The starting design was an 80-residue helical minibinder that laid its second and third helices against a helix near the C-terminus of its target, inorganic pyrophosphatase.

Target sequence: MSLNNVPAGKSLPDDIYVVIEIPANADPIKYEVDKESGAVFVDRFMSAPMFYPCNYGYVNHTLSLDGDPVDVLVPTPYPLIPGSVIRCRPVGVLKMTDESGEDAKVVAVPHTKISKEYDHIQDVNDLPALLKAQITHFFERYKELESGKWVKVDGWEDAASARAEILSSYERAQNK

Starting binder sequence: GRLARFARSPVYRRFLRRYKRERAANYAGYLKLRAGIKSDAEKKRFRDRLLAFMRRFNARWRREAARYGPDFAALLRRFQ

The predicted pose of the binder on its target:
Amino acid sequence: MSLNNVPAGKSLPDDIYVVIEIPANADPIKYEVDKESGAVFVDRFMSAPMFYPCNYGYVNHTLSLDGDPVDVLVPTPYPLIPGSVIRCRPVGVLKMTDESGEDAKVVAVPHTKISKEYDHIQDVNDLPALLKAQITHFFERYKELESGKWVKVDGWEDAASARAEILSSYERAQNK
Amino acid sequence: GRLARFARSPVYRRFLRRYKRERAANYAGYLKLRAGIKSDAEKKRFRDRLLAFMRRFNARWRREAARYGPDFAALLRRFQ
Repeated sequence: MSLNNVPAGKSLPDDIYVVIEIPANADPIKYEVDKESGAVFVDRFMSAPMFYPCNYGYVNHTLSLDGDPVDVLVPTPYPLIPGSVIRCRPVGVLKMTDESGEDAKVVAVPHTKISKEYDHIQDVNDLPALLKAQITHFFERYKELESGKWVKVDGWEDAASARAEILSSYERAQNK
Repeated sequence: GRLARFARSPVYRRFLRRYKRERAANYAGYLKLRAGIKSDAEKKRFRDRLLAFMRRFNARWRREAARYGPDFAALLRRFQ
């Protein structure tokens, strides 16, 4: 089974599938799904000794402004293995600018069919404040030791903005 | 560079702001109307119509940008 064939979701933009690349709180290893083989490859070892604060993955069949699929962070009670796929509901988005231009990190919670634990998180202000601060801190700093790379976090936006980011990225992928 | 200088110009920044505002309004309008739809099949049809509309919207804005020259159009294409 190729991860490249995973659909974007059951009902975009509210009900999405996130292909997980990097487990929450794991060693700083940048795993990536290889587009040709569909296998999970080690892309590189990160220079900054920082753990990803959430599971980190993407929505397939989308194209963000940086040329890659939309990036998604998924809080869960346990780290998810690389290559797993989880059904989620988007609840917020962190906007930033980096050396390649505008970038966005969607935050999505497990769908109620996976876990009812997140049902009370409907929008960005329902997310734990410390989690948002950890995500902000991580993306501001994680490329700091890499030559020519930088990140400026612009701020958090709500669930409607997260859904719009997914829709516009899906449209971009269909038209490229 | 030449594109970086144009990207800082007040004319381009105002143009891009208008584009982004209209794009956001289109998606926001869709999400508001979608909230009233119960059927997954209808949601998909309505989404497909939005995506077709957005193709035309983006094409119209590319034509507008081209009136200012190729650098303007190249800069706009980065956001589409």

The binder's Tyr27, Tyr30 and Arg47 gathered around the target's Leu167, with binder residues Leu31 and Leu51 packed to either side. The binder's Arg34 held the target loop from Ser11 to Asp14, while its Lys20 and Phe79 met Glu102 on a target strand. All structures and binding effects described here come from computation, not from measurement. Each variant was made from the best design so far, called the template.

R23L was predicted to weaken binding severely. Arg23, on the binder's second helix, sat close to the target's Arg172, so removing one of these positive charges might have seemed attractive. Yet with leucine the binder could not be placed reliably, which suggests that a long, polar side chain mattered more than relief from repulsion.

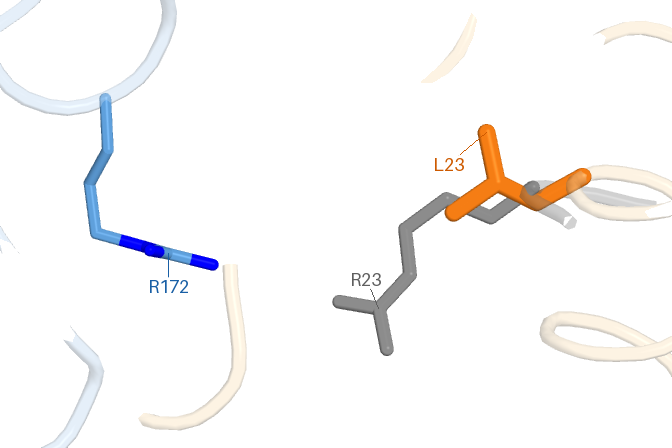
R23L laid onto the template's pose near target Arg172, with the old side chain in gray, the new one in orange and the target's residues in blue. Only one of the repeated predictions is pictured each time, with dashes for its possible hydrogen bonds; the text counts only contacts that most of the models share.

N58Y was strongly disfavored by the calculation. Asn58, on the binder's third helix, only grazed the target's Glu171, and the tyrosine variant had no dependable docked structure. A large ring may be a poor match for this spot beside a charged side chain.

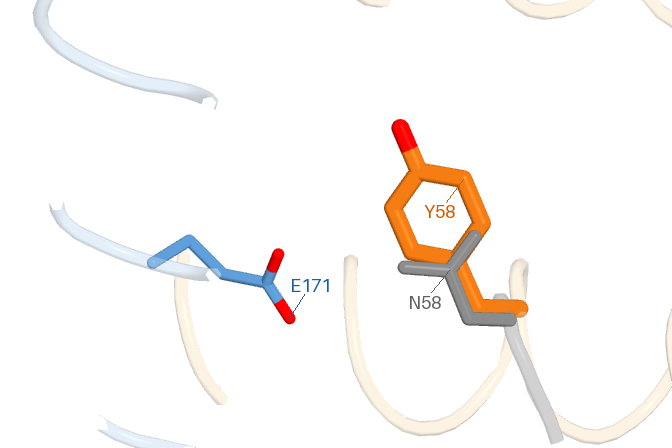
N58Y superimposed on the template's pose beside target Glu171.

F79Y was predicted to strengthen binding, and the variant became the template. On the binder's fourth helix, Phe79 had rested against the target's Glu102. Tyrosine kept that contact, added a hydrogen bond to the same glutamate, reached target Leu65 and made a backbone hydrogen bond with target Arg172. The binder's Asn58 also gained a hydrogen bond to target Glu171. A hydroxyl plausibly suited the acidic neighbor better than a bare ring did.

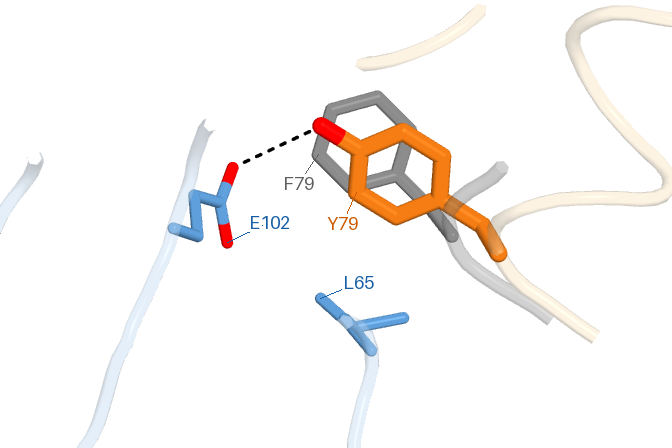
F79Y with the target's Leu65 and Glu102.

M54W gave a far poorer predicted binder. Met54, on the binder's third helix, had lain against the target's Glu171, whereas tryptophan left the binding arrangement uncertain. Its rigid double ring may not fit where a flexible methionine could.

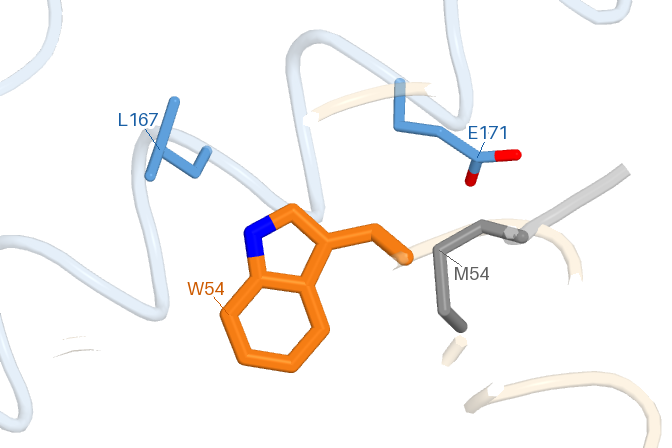
M54W next to target Leu167 and Glu171.

D40F was predicted to be very harmful. Asp40, also on the binder's third helix, made only glancing contact with the target's Ser11, and no convincing complex emerged with phenylalanine. So faint a contact does not explain so large a loss.

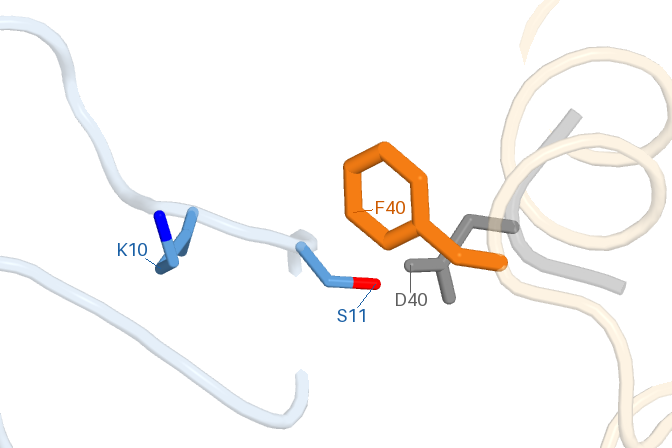
D40F near the target's Lys10 and Ser11.

R23K was favored by the calculation and carried forward. Lysine remained close to the target's Arg172, just as arginine had, while the binder's Leu50 slipped from target Leu167. Neither observation accounts for the gain. Taken with the leucine result, it hints that position 23 benefited from a charged side chain, preferably one with a smaller head.

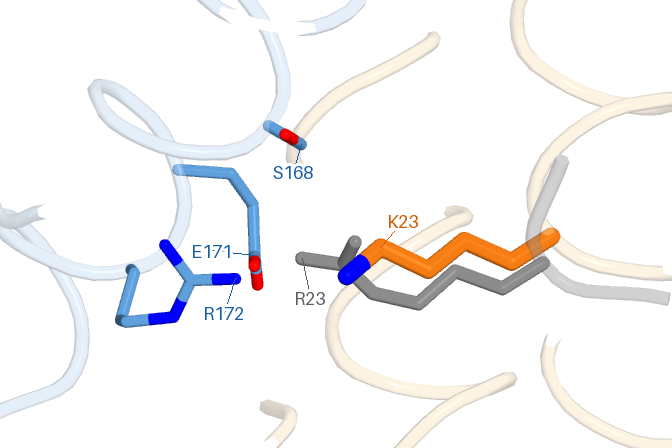
R23K alongside target Ser168, Glu171 and Arg172.

With L50F the modelled interface improved, and the swap joined F79Y and R23K in the template. Leu50, on the binder's third helix, had scarcely reached the target's Leu167, but phenylalanine packed against it. The binder's Leu51 now met Leu167 too, and its Leu31 met target Pro13. In exchange, binder Met54 and Asn58 loosened from target Glu171, and a backbone hydrogen bond between binder Arg77 and target Lys176 disappeared. Fuller burial of the hydrophobic Leu167 probably outweighed those losses.

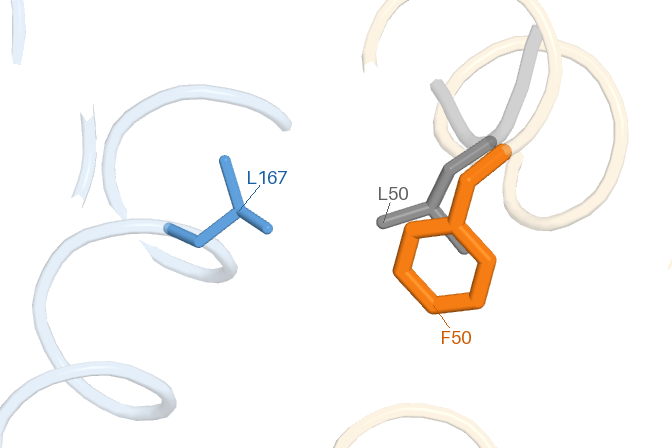
L50F and the target's Leu167.

L51Q was predicted to weaken binding greatly. The binder's Leu51 had nestled among Leu167, Tyr170 and Glu171 on the target helix, and with glutamine the calculation found no trustworthy placement. The likely cost was putting a polar amide, which needs hydrogen-bond partners, where nonpolar packing had served.

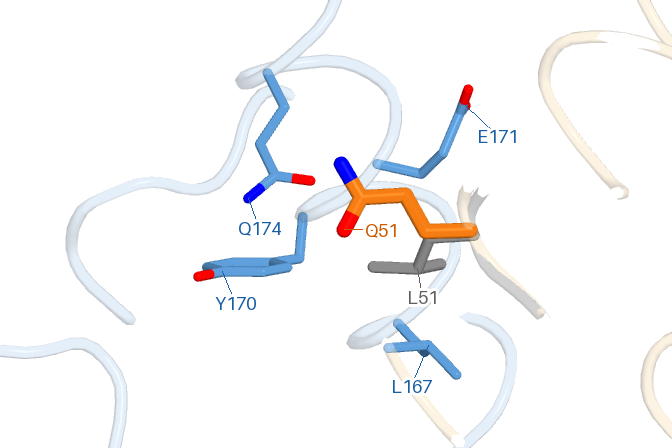
L51Q laid onto the template's pose among target Leu167, Tyr170, Glu171 and Gln174.

R55L was heavily disfavored. One turn farther along the binder's third helix, Arg55 had leaned on the target's Asn175, but the leucine variant could not be docked with any certainty. This end of the target helix is polar, and a shorter, greasy side chain may have been unable to replace arginine's reach or charge.

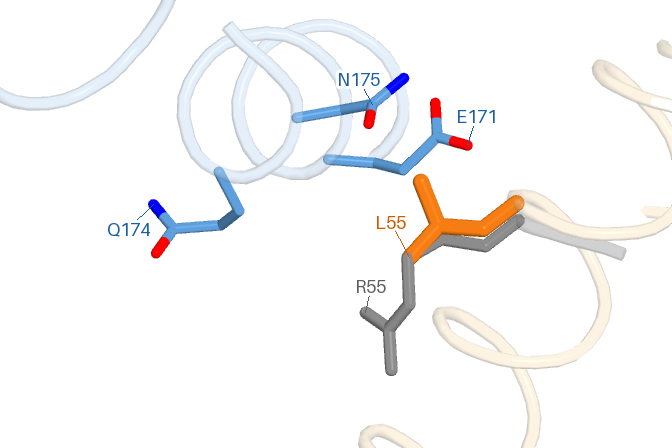
R55L near target Glu171, Gln174 and Asn175.

K20R was predicted to be harmless but no real help, so the template kept lysine. Either residue formed a salt bridge from the binder's second helix to the target's Glu102. The variant also gained a backbone hydrogen bond between binder Gln80 and target Arg172. Apparently the shape of the positive group mattered little here.

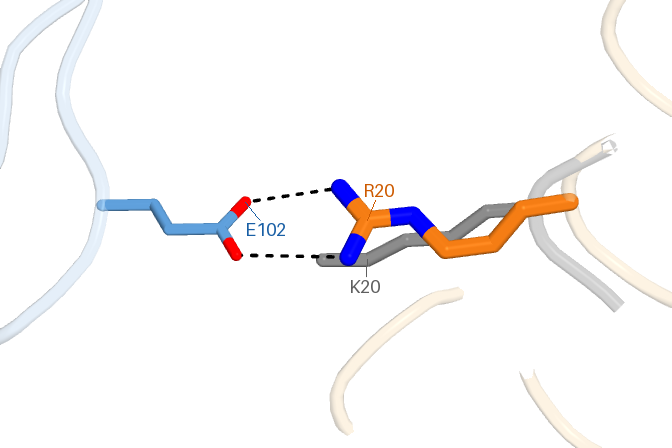
K20R opposite the target's Glu102.

With M54L the modelled interface deteriorated sharply. The binder's Met54 by now only brushed the target's Glu171, and leucine actually packed against it. Binder Tyr27 gained a hydrogen bond to the backbone of target Ser168, and the bond from binder Gln80 to target Arg172 appeared, although binder Leu31 lost touch with target Ala164. These changes do not readily explain the size of the drop. Since tryptophan also fared badly, methionine's slim, unbranched shape may be what suited this position.

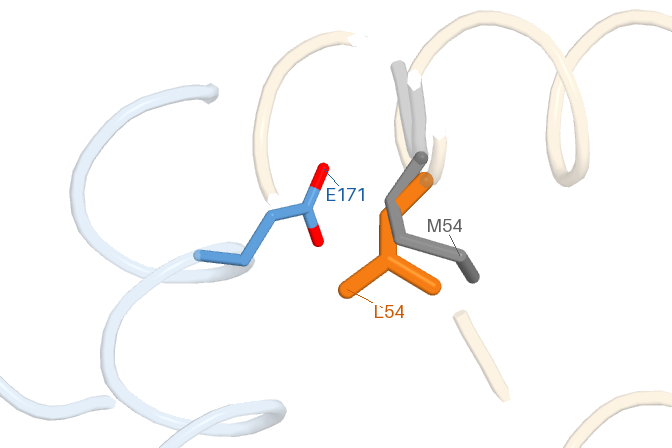
M54L beside target Glu171.

R47L made a poorer predicted binder. From the binder's third helix, Arg47 had packed against both Leu12 and Leu167 of the target, while leucine hardly reached either. Binder Leu51 also came away from Leu167. Renewed contacts from binder Met54 to target Glu171 and from binder Gln80 to target Arg172 did not compensate. Arginine's long stem can serve as a packing surface, and leucine was probably too short to replace it.

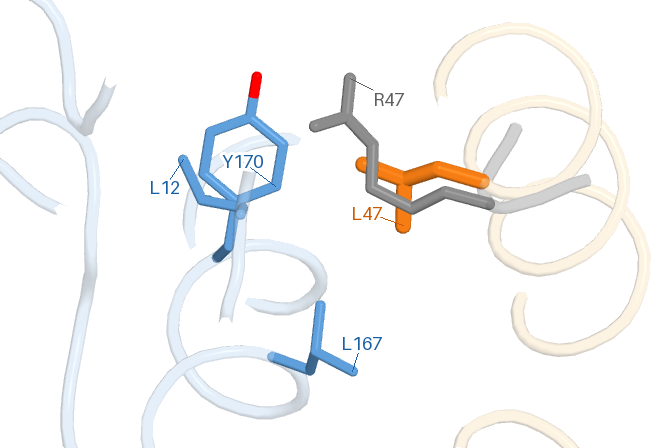
R47L with the target's Leu12, Leu167 and Tyr170.

R55Y was predicted to do serious harm. Where the binder's Arg55 had packed against target Asn175, tyrosine yielded no well-defined complex. With both an aliphatic and an aromatic replacement disfavored, this position seemed to call for a flexible, charged side chain.

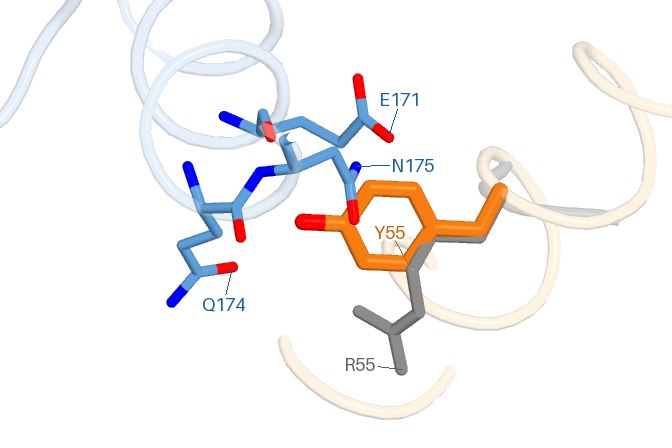
R55Y superimposed on the template's pose near target Glu171, Gln174 and Asn175.

The calculation strongly disfavored N58F. Phenylalanine packed against the target's Glu171, which the binder's Asn58 had only skimmed, and binder Gln80 gained its backbone hydrogen bond to target Arg172. However, binder Tyr79 lost its packing against target Leu65. As with N58Y, an aromatic ring appeared ill suited to this acidic neighborhood, even when it made closer contact.

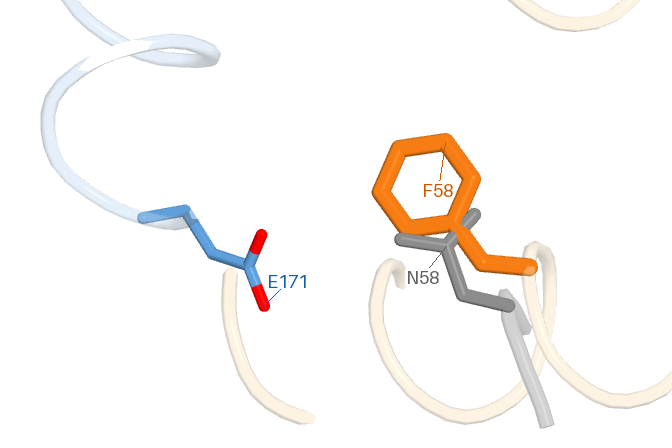
N58F next to the target's Glu171.

Y79F, a reversal of the earlier swap, left predicted binding about the same, and tyrosine stayed. In this template the binder's Tyr79 packed against target Leu65 but no longer had its hydrogen bonds. Phenylalanine only lightly touched the target's Leu65, Glu102 and Arg172, while binder Gln80 again gained its backbone bond to Arg172. The hydroxyl's earlier advantage seems to have faded as the surrounding interface changed.

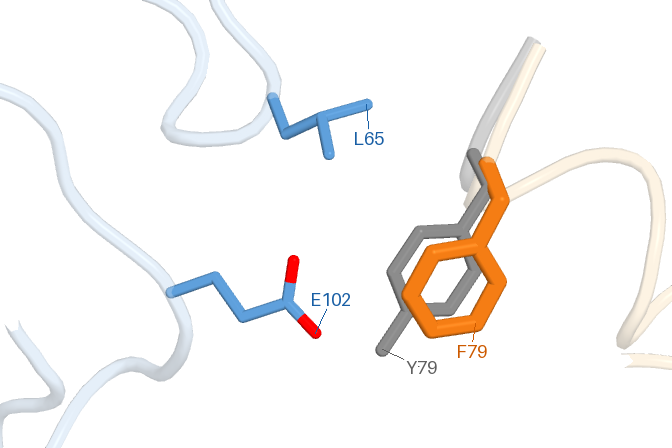
Y79F with target Leu65 and Glu102.

R34K was predicted to weaken binding drastically. On the binder's second helix, Arg34 had engaged a whole stretch of target loop, hydrogen bonding to Ser11 and the backbone of Leu12, packing against Pro13 and forming a salt bridge with Asp14. Lysine kept the charge, yet gave no reliable bound structure. Its single amino group presumably could not reproduce the network made by arginine's broad, flat guanidinium.

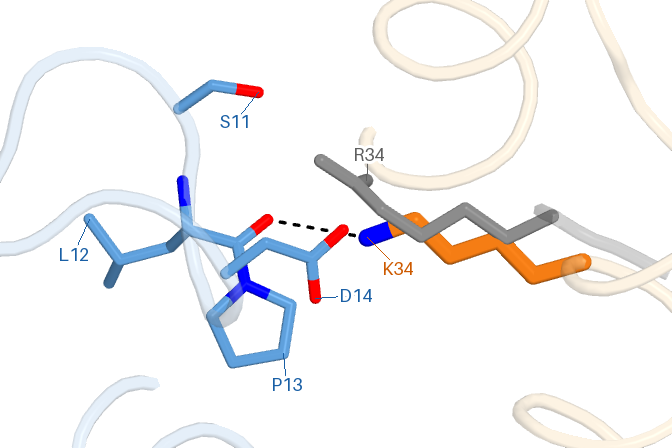
R34K beside the target's Ser11, Leu12, Pro13 and Asp14.

The best design overall was R23K + L50F + F79Y, a far better predicted binder than the start, with a confidently modelled interface.

Its sequence: GRLARFARSPVYRRFLRRYKREKAANYAGYLKLRAGIKSDAEKKRFRDRFLAFMRRFNARWRREAARYGPDFAALLRRYQ

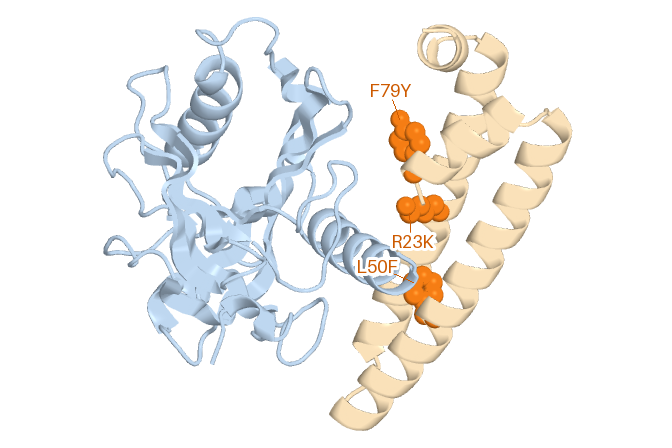
The whole final complex, with the target in pale blue, the binder in pale orange and the side chains that differ from the start as orange spheres.

For this target, the predictions favor a binder that covers Leu167 and its helical neighbors with large side chains. On the binder, that meant tyrosines at 27 and 30, leucines at 31 and 51, a long arginine at 47 and phenylalanine in preference to leucine at 50, though positions 27, 30 and 31 were never varied. Around this core, the calculations favor arginine at 34 for the target's Ser11 to Asp14 loop, arginine at 55 by target Asn175, and lysine at 23. Lysine or arginine served at 20 opposite target Glu102, and in the final setting either tyrosine or phenylalanine served at 79.

The predictions argue against a polar amide at binder position 51, branched or bulky replacements for methionine at 54, and aromatic rings at 40, 55 or 58. They also discourage trading arginine for leucine at 23, 47 or 55, or assuming that lysine can stand in for it at 34.